Student: A single tryptophan sits among the aliphatic side chains, prolines and other aromatics of this site, on an SMI1/KNR4 family protein from Cyanobacteriota.

The target sequence is MQKTDITSFPVPDRVQDDWQFAEVWIEPMLSPPYILLLLGEESGSCRIFDPAKNYTVIFASSTYDEAQHWLLEDEYEPLEGRLSASELQ

The starting design, a 68-residue minibinder, is MSREEVRRRFAEKFGSRLEEIRRSLRYEAAERMAEESLESLLEKVSEYLGFEAQEENVIDLLYAIVNR

Co-folded model of the target and the binder:
């Protein structure tokens, strides 16, 4: 976890690290089922975007495990697979 | 990378599961048409259309990330 400066993460709409992969997570019981995008970065950090709310970052963490737990706590389920940066170069 | 190429790559990875969800929503709407009030049906149709819009938003986000 990076805690060097609070302004580093409150509104991180710029990706400073190159991203490595994207995952799609769904909360299937909402109406409509809600879609979030998880972006994993080279540093190991993750950001979770809400495309329906102007692509705001609603969660950021220094590890994937933290992001995963945050999503699972809100009943999100991952879709199988990752879309890697190399696939979209 | 073009938006259509991003859409294609996204669909190759996630499209099967997303289509499964869309089918489930269409089936639920059909069931409600047969057994439930108009308001309940409209709610499910709105849910299906809203889900499709979210898929498009994800594709737009990926496109922006890829081409930044």
């Amino acid at each position: 976890m990076q805690k060097t400066d609070i302004t580093s993460f409150p509104v991180p709409d710029r990706v400073q690290d190159d991203w490595q992969f994207a995952e799609v997570w769904i909360e299937p019981m909402l109406s409509p089922p809600y879609i979030l995008l998880l972006l994993g970065e080279e540093s190991g950090s993750c950001r979770i975007f809400d495309p329906a709310k102007n692509y705001t970052v609603i969660f950021a963490s220094s590890t994937y495990d933290e992001a995963q737990h945050w999503l699972l706590e809100d009943e999100y389920e991952p879709l199988e697979g990752r879309l890697s940066a190399s696939e979209l170069q | 990378m073009s938006r259509e190429e991003v859409r294609r790559r996204f669909a190759e990875k996630f499209g099967s599961r997303l289509e499964e969800i869309r089918r489930s929503l269409r089936y639920e709407a059909a069931e409600r048409m047969a057994e439930e009030s108009l308001e309940s049906l409209l709610e499910k149709v709105s849910e299906y259309l809203g889900f499709e819009a979210q898929e498009e938003n994800v594709i737009d986000l990926l496109y922006a990330i890829v081409n930044r």

How is each mutant judged?

Tutor: Against the template, the best binder design so far. Structures and outcomes alike come from comparing computed models of the interface, with nothing measured.

Student: What happens with L61->F and L62->W in the binder's second helix? L61 rests against target L37, F49 and Y55, and L62 against L37.

Tutor: This mutant is expected to be a much weaker binder. It has no reliable placement on the target. Added bulk may be responsible, but the two edits cannot be separated here.

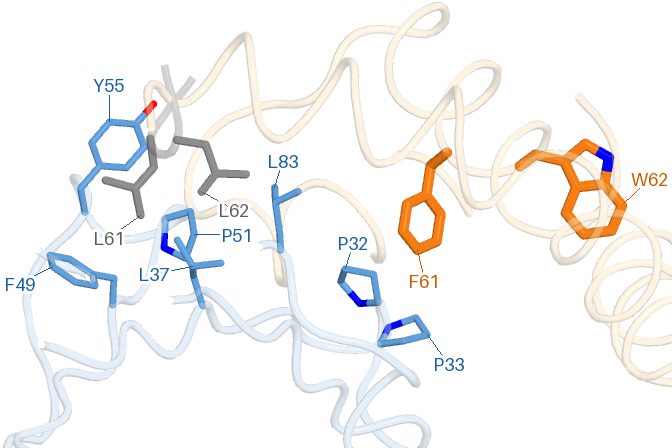
L61->F and L62->W overlaid on the template's pose, with old side chains gray, new ones orange, and target residues including L37, F49 and Y55 blue. Throughout, dashed lines are the polar contacts of just the one model drawn; some don't hold up in repeat predictions, and the text doesn't count them.

Student: And I65->L, where the binder's isoleucine touches that tryptophan, target W19, along with L39?

Tutor: It comes out far behind in the prediction, with its docking uncertain. These side chains are the same size, so branching probably matters.

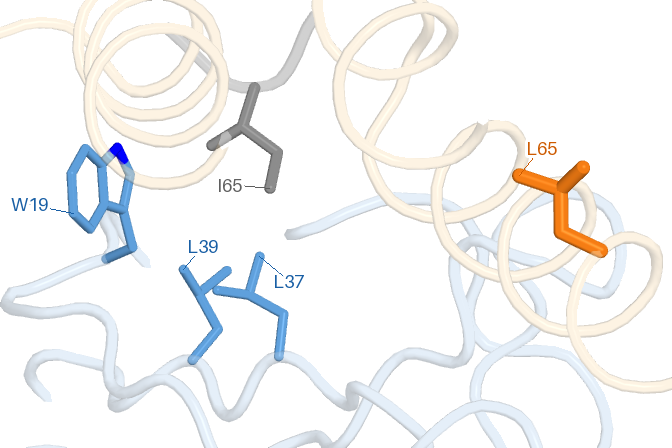
I65->L on the template's pose, near target W19, L37 and L39.

Student: What about L62->Y alone, replacing a leucine that meets target L37?

Tutor: That is expected to hurt badly. No dependable pose emerges, which suggests that a large aromatic ring fits poorly against this target strand.

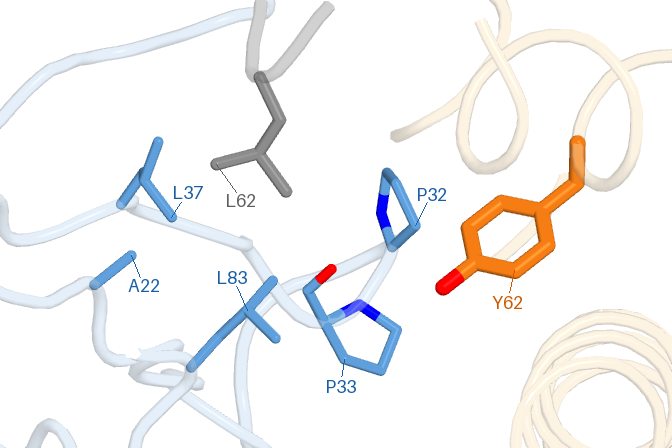
L62->Y on the template's pose, near target A22, L37 and L83.

Student: How do K13->Y and Q54->M fare? Binder K13 touches target R82 and L83 and forms a salt bridge with E87, while binder Q54 hydrogen-bonds to the backbone of target P33 and I35.

Tutor: They fall far behind in the prediction, leaving the binding mode unresolved. Tyrosine lacks the charge and methionine the amide, so either loss could matter.

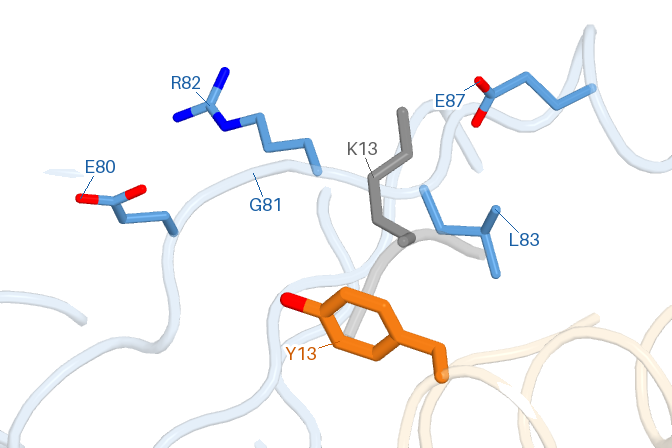
K13->Y on the template's pose, near target R82, L83 and E87.

Student: What of F10->H with R68->V? In the binder's first helix, F10 lies on target V24, and the terminal R68 grazes target V15.

Tutor: A much weaker binder is expected, with no trustworthy pose. Polar histidine may suit valine poorly, though the edit at 68 could contribute too.

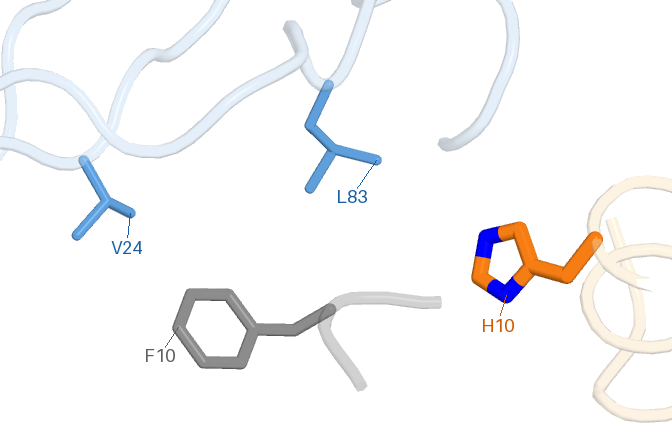
F10->H on the template's pose, near target V24 and L83.

Student: Suppose F51->I comes with V58->I. Binder F51 covers target I26, P33 and I35, and binder V58 touches target P51.

Tutor: The pair is expected to hurt. The placement is too uncertain to reveal new contacts, but isoleucine may not span the patch that the ring covers.

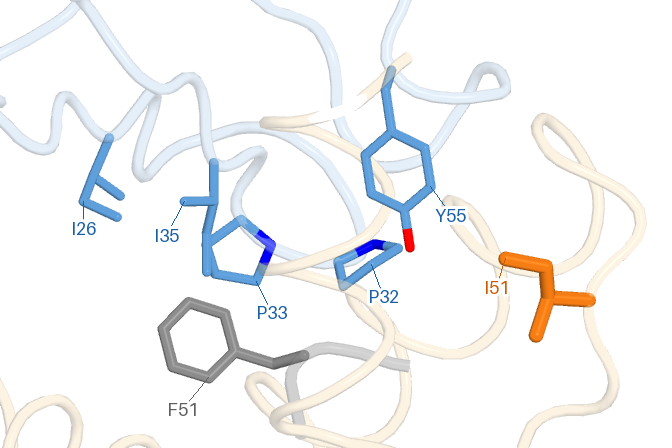
F51->I on the template's pose, near target I26, P33, I35 and Y55.

Student: And F51->I by itself, at that same patch?

Tutor: It comes out far behind in the prediction, again without a settled pose. That supports a need for the broad ring, and hints that V58->I softens the loss in the paired mutant.

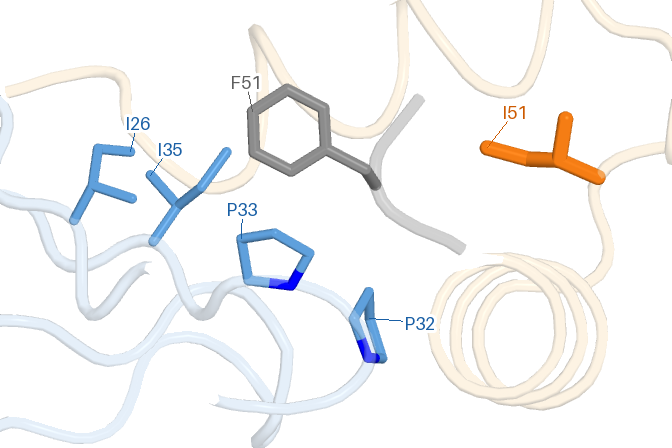
F51->I on the template's pose, near target I26, P32, P33 and I35.

Student: What if F51->M replaces that ring, while L61->Y replaces the leucine on target L37, F49 and Y55?

Tutor: This is expected to be a far weaker binder, and it cannot be placed with confidence. Methionine's flexibility or burial of tyrosine's hydroxyl could be the cost.

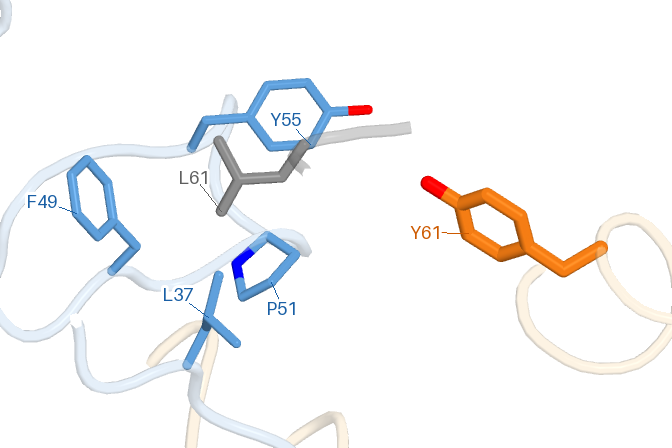
L61->Y on the template's pose, near target L37, F49 and Y55.

Student: How about L18->F, where the binder's first helix meets target L79?

Tutor: It is expected to hurt greatly, so the starting design remains the template. With no reliable pose, crowding by the ring is only a guess.

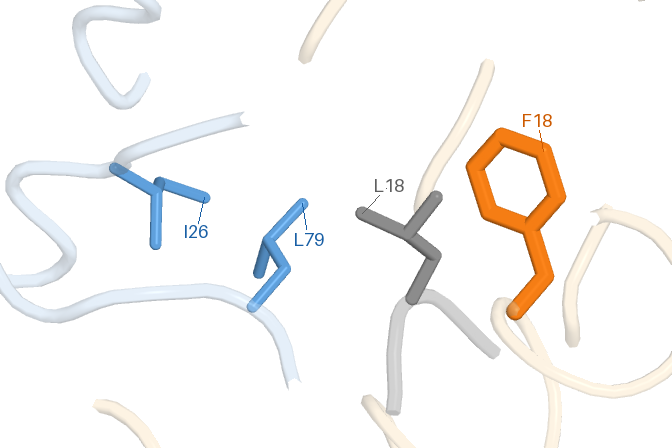
L18->F with target I26 and L79.

Student: What do G50->E and L61->F do? Binder G50 just brushes target P32, and L61 sits on target L37, F49 and Y55.

Tutor: They come out ahead in the prediction, and both enter the template. E50 rests on target P32, while F61 keeps the leucine's partners and adds target V11 and V15. Elsewhere, binder Q54 shifts its hydrogen bonding to the backbone of target A52. The ring plausibly fills the hydrophobic patch better, and glutamate favors a helix more than glycine does, but neither edit is isolated. The earlier loss with F61 now points toward L62->W.

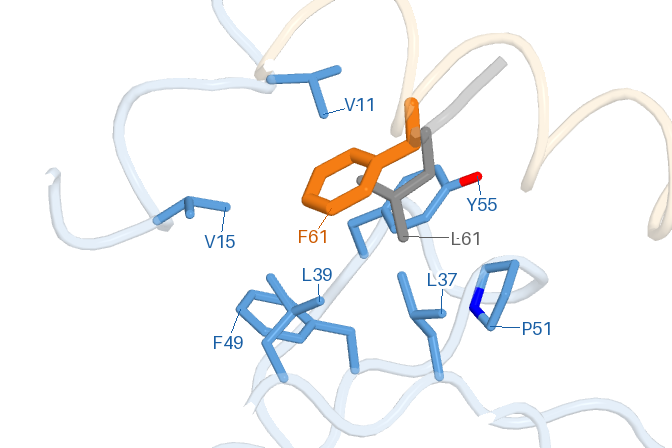
L61->F with target V11, V15, L37, F49 and Y55.

Student: What about R9->K and E47->P? Binder R9 hydrogen-bonds to the backbone of target E87 and touches L88, and binder E47 lies against target S31 and P32.

Tutor: The mutant is expected to be a weaker binder. K9 keeps target L88 but loses the hydrogen bond, and P47 keeps only target P32. Lysine's shorter reach or proline's strain on the helix could explain it.

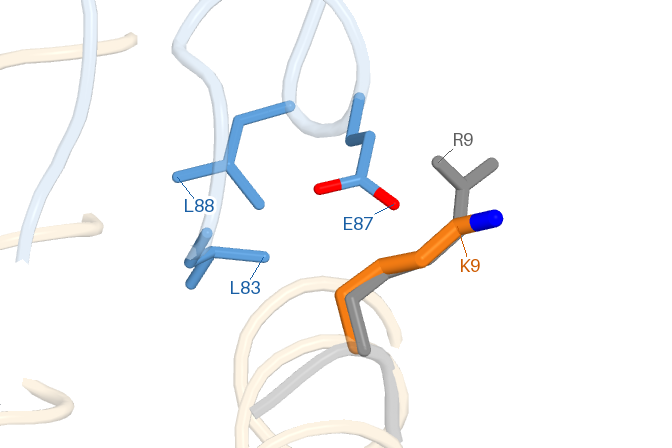
R9->K with target L83, E87 and L88.

Student: And K13->Y with L62->F? In this template, K13 pairs with target E87, and L62 only skims target A22, L37 and L83.

Tutor: Together they are expected to hurt. Y13 trades the salt bridge for a hydrogen bond. F62 presses on all three neighbors plus target V24, while binder F10 loses V24. The new ring may simply displace an existing contact.

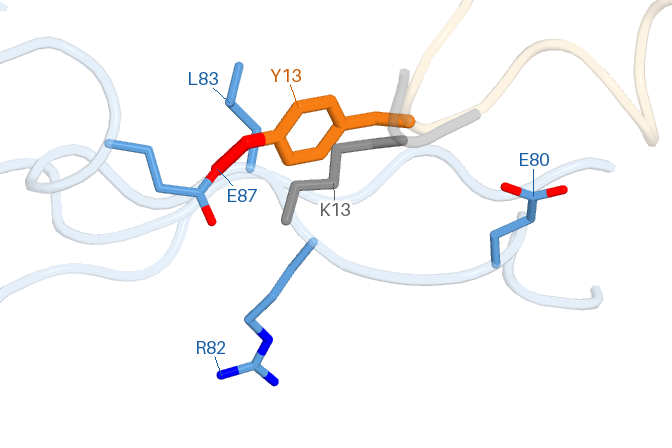
K13->Y with target R82, L83 and E87.

Student: How do E47->I and Q54->Y compare? Binder E47 touches target S31 and P32, and Q54 bonds to the backbone of target A52.

Tutor: They come out behind in the prediction. I47 keeps the same partners, and Y54 lies against target P32, Y34, I35 and A52 without the hydrogen bond. Wider packing may not repay the loss of those polar groups.

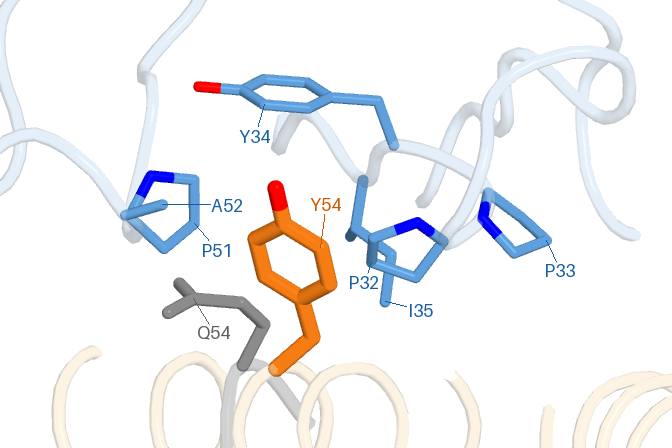
Q54->Y with target P32, Y34, I35 and A52.

Student: What follows from K13->D and R68->N? Binder K13 has its bridge to target E87, and R68 now pairs with target D17 and bonds to the backbone of P12 and V15.

Tutor: A weaker binder is expected. D13 hardly reaches the target and N68 makes no lasting contact, although binder R9 picks up a bridge to target E87. Removing positive charges beside acidic target residues is the likely cost.

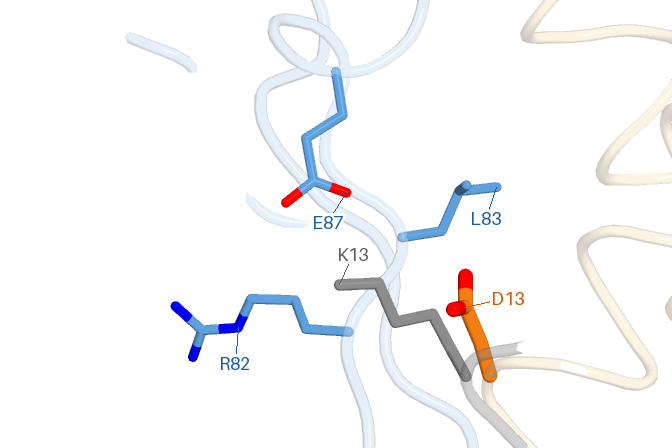
K13->D with target R82, L83 and E87.

Student: What about S24->R, at a first-helix serine with no stable target contact?

Tutor: It is expected to help, and joins the template. R24 hydrogen-bonds to the backbone of target P28, probably because arginine can reach a loop that serine cannot. Binder Q54 also returns to bonding with the backbone of target P33 and I35, while binder R68 lets go of target P12.

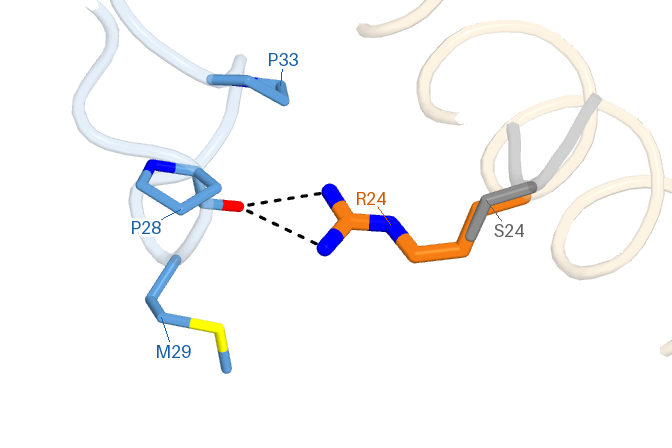
S24->R with target P28, M29 and P33.

Student: And M1->Q with N57->R? Binder M1 touches target L88, while N57 packs against and hydrogen-bonds with target P51 and Y55.

Tutor: This mutant is expected to be a stronger binder, and both edits carry forward. Q1 still touches target L88 and adds hydrogen bonds to the backbone of L88 and Q89. R57 keeps the asparagine's contacts. The new terminal bonds are a plausible reason, though neither edit appears alone.

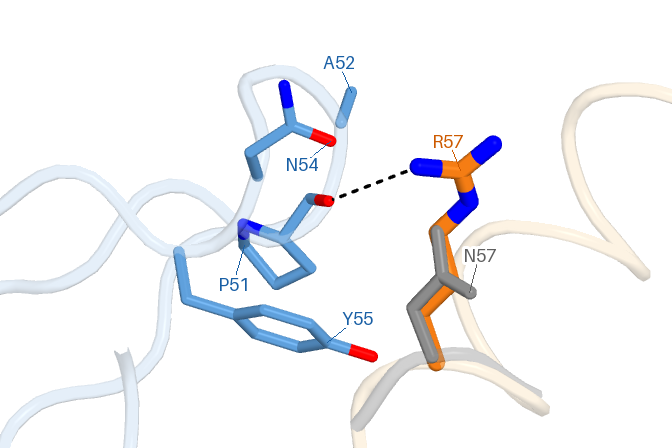
N57->R with target P51, A52, N54 and Y55.

Student: How does I65->L fare in this template, where the isoleucine meets target V15 and W19?

Tutor: It comes out behind in the prediction. L65 keeps target W19 but exchanges V15 for V11 and L39. Losing in both backgrounds suggests that isoleucine's shape fits better beside the tryptophan.

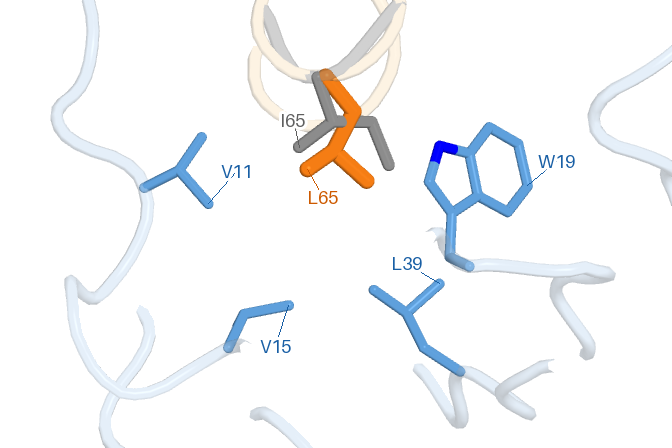
I65->L with target V11, V15, W19 and L39.

Student: What of R57->V and A64->M? Binder R57 bonds with target P51 and Y55, and A64 has no consistent target partner.

Tutor: These edits are expected to hurt. V57 keeps the packing without the hydrogen bonds, and M64 finds no steady partner either. The missing bonds, or valine's poor fit to a helix, may be responsible.

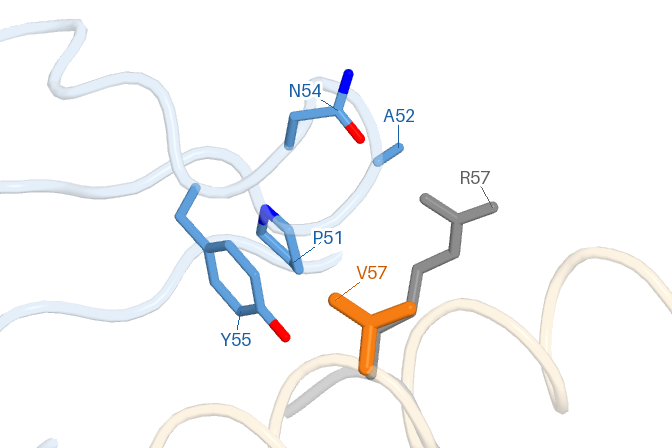
R57->V with target P51, A52, N54 and Y55.

Student: And F61->H with I65->M? Binder F61 contacts target V15, L37, L39, F49 and Y55, and I65 contacts target V15 and W19.

Tutor: They land far behind in the prediction. H61 loses target V15 and L39, and M65 touches target W19 and L39 but leaves V15. Farther off, binder Q1 loses target L88 and binder F51 loses target I26. A smaller polar ring and a flexible chain probably fill this hydrophobic area less well.

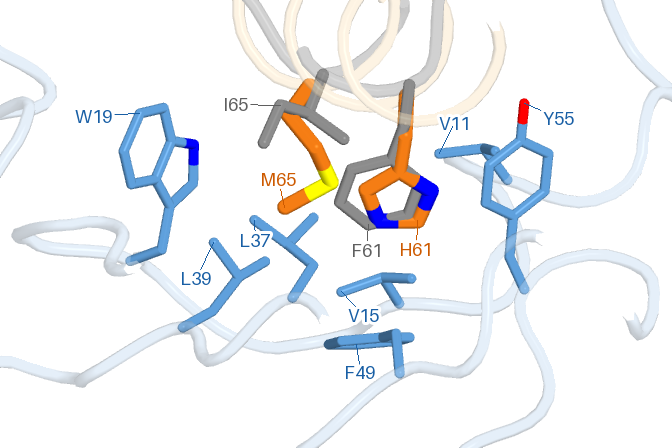
F61->H and I65->M with target V15, W19, L37, L39, F49 and Y55.

Student: Which design is best overall?

Tutor: The template carrying M1->Q, S24->R, G50->E, N57->R and L61->F. It is expected to be a much stronger binder than the start, and its interface is modelled with confidence.

Its sequence is QSREEVRRRFAEKFGSRLEEIRRRLRYEAAERMAEESLESLLEKVSEYLEFEAQEERVIDFLYAIVNR

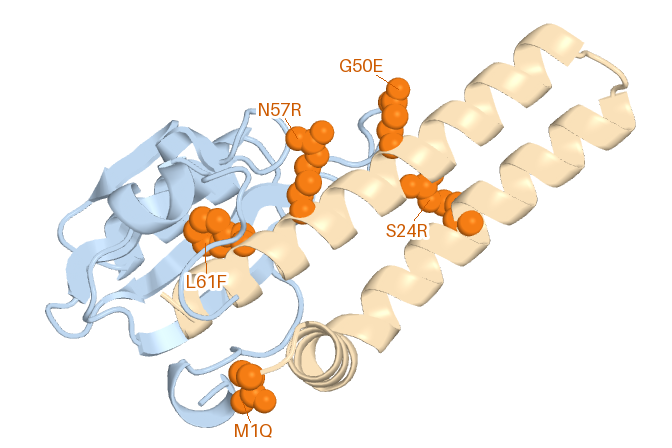
The final complex, with the target pale blue, the binder pale orange, and side chains that differ from the start as orange spheres.

Student: So what does this target want from a binder?

Tutor: The predictions favor closely fitted hydrophobic side chains on the second helix: phenylalanine at 51 over target I26, P33 and I35, phenylalanine at 61 against target L37, F49 and Y55, and isoleucine at 65 beside target W19. On the first helix, binder F10, F14 and L18 cover target V24 and L79.

Around that core, they favor positive charges at binder 13 and 68, facing target E87 and D17, and long polar side chains that reach the target's backbone: glutamine at 1 and 54, and arginine at 9, 24 and 57. Glutamate at 50 accompanies them, against target P32. Many of these preferences rest on paired edits, so the evidence is cleanest at binder 18, 24, 51, 62 and 65.

The predictions disfavor aromatics at 18 and 62, isoleucine at 51 and leucine at 65, and, less certainly, polar rings at 10 and 61, proline at 47, and giving up a salt bridge or backbone hydrogen bond for extra packing.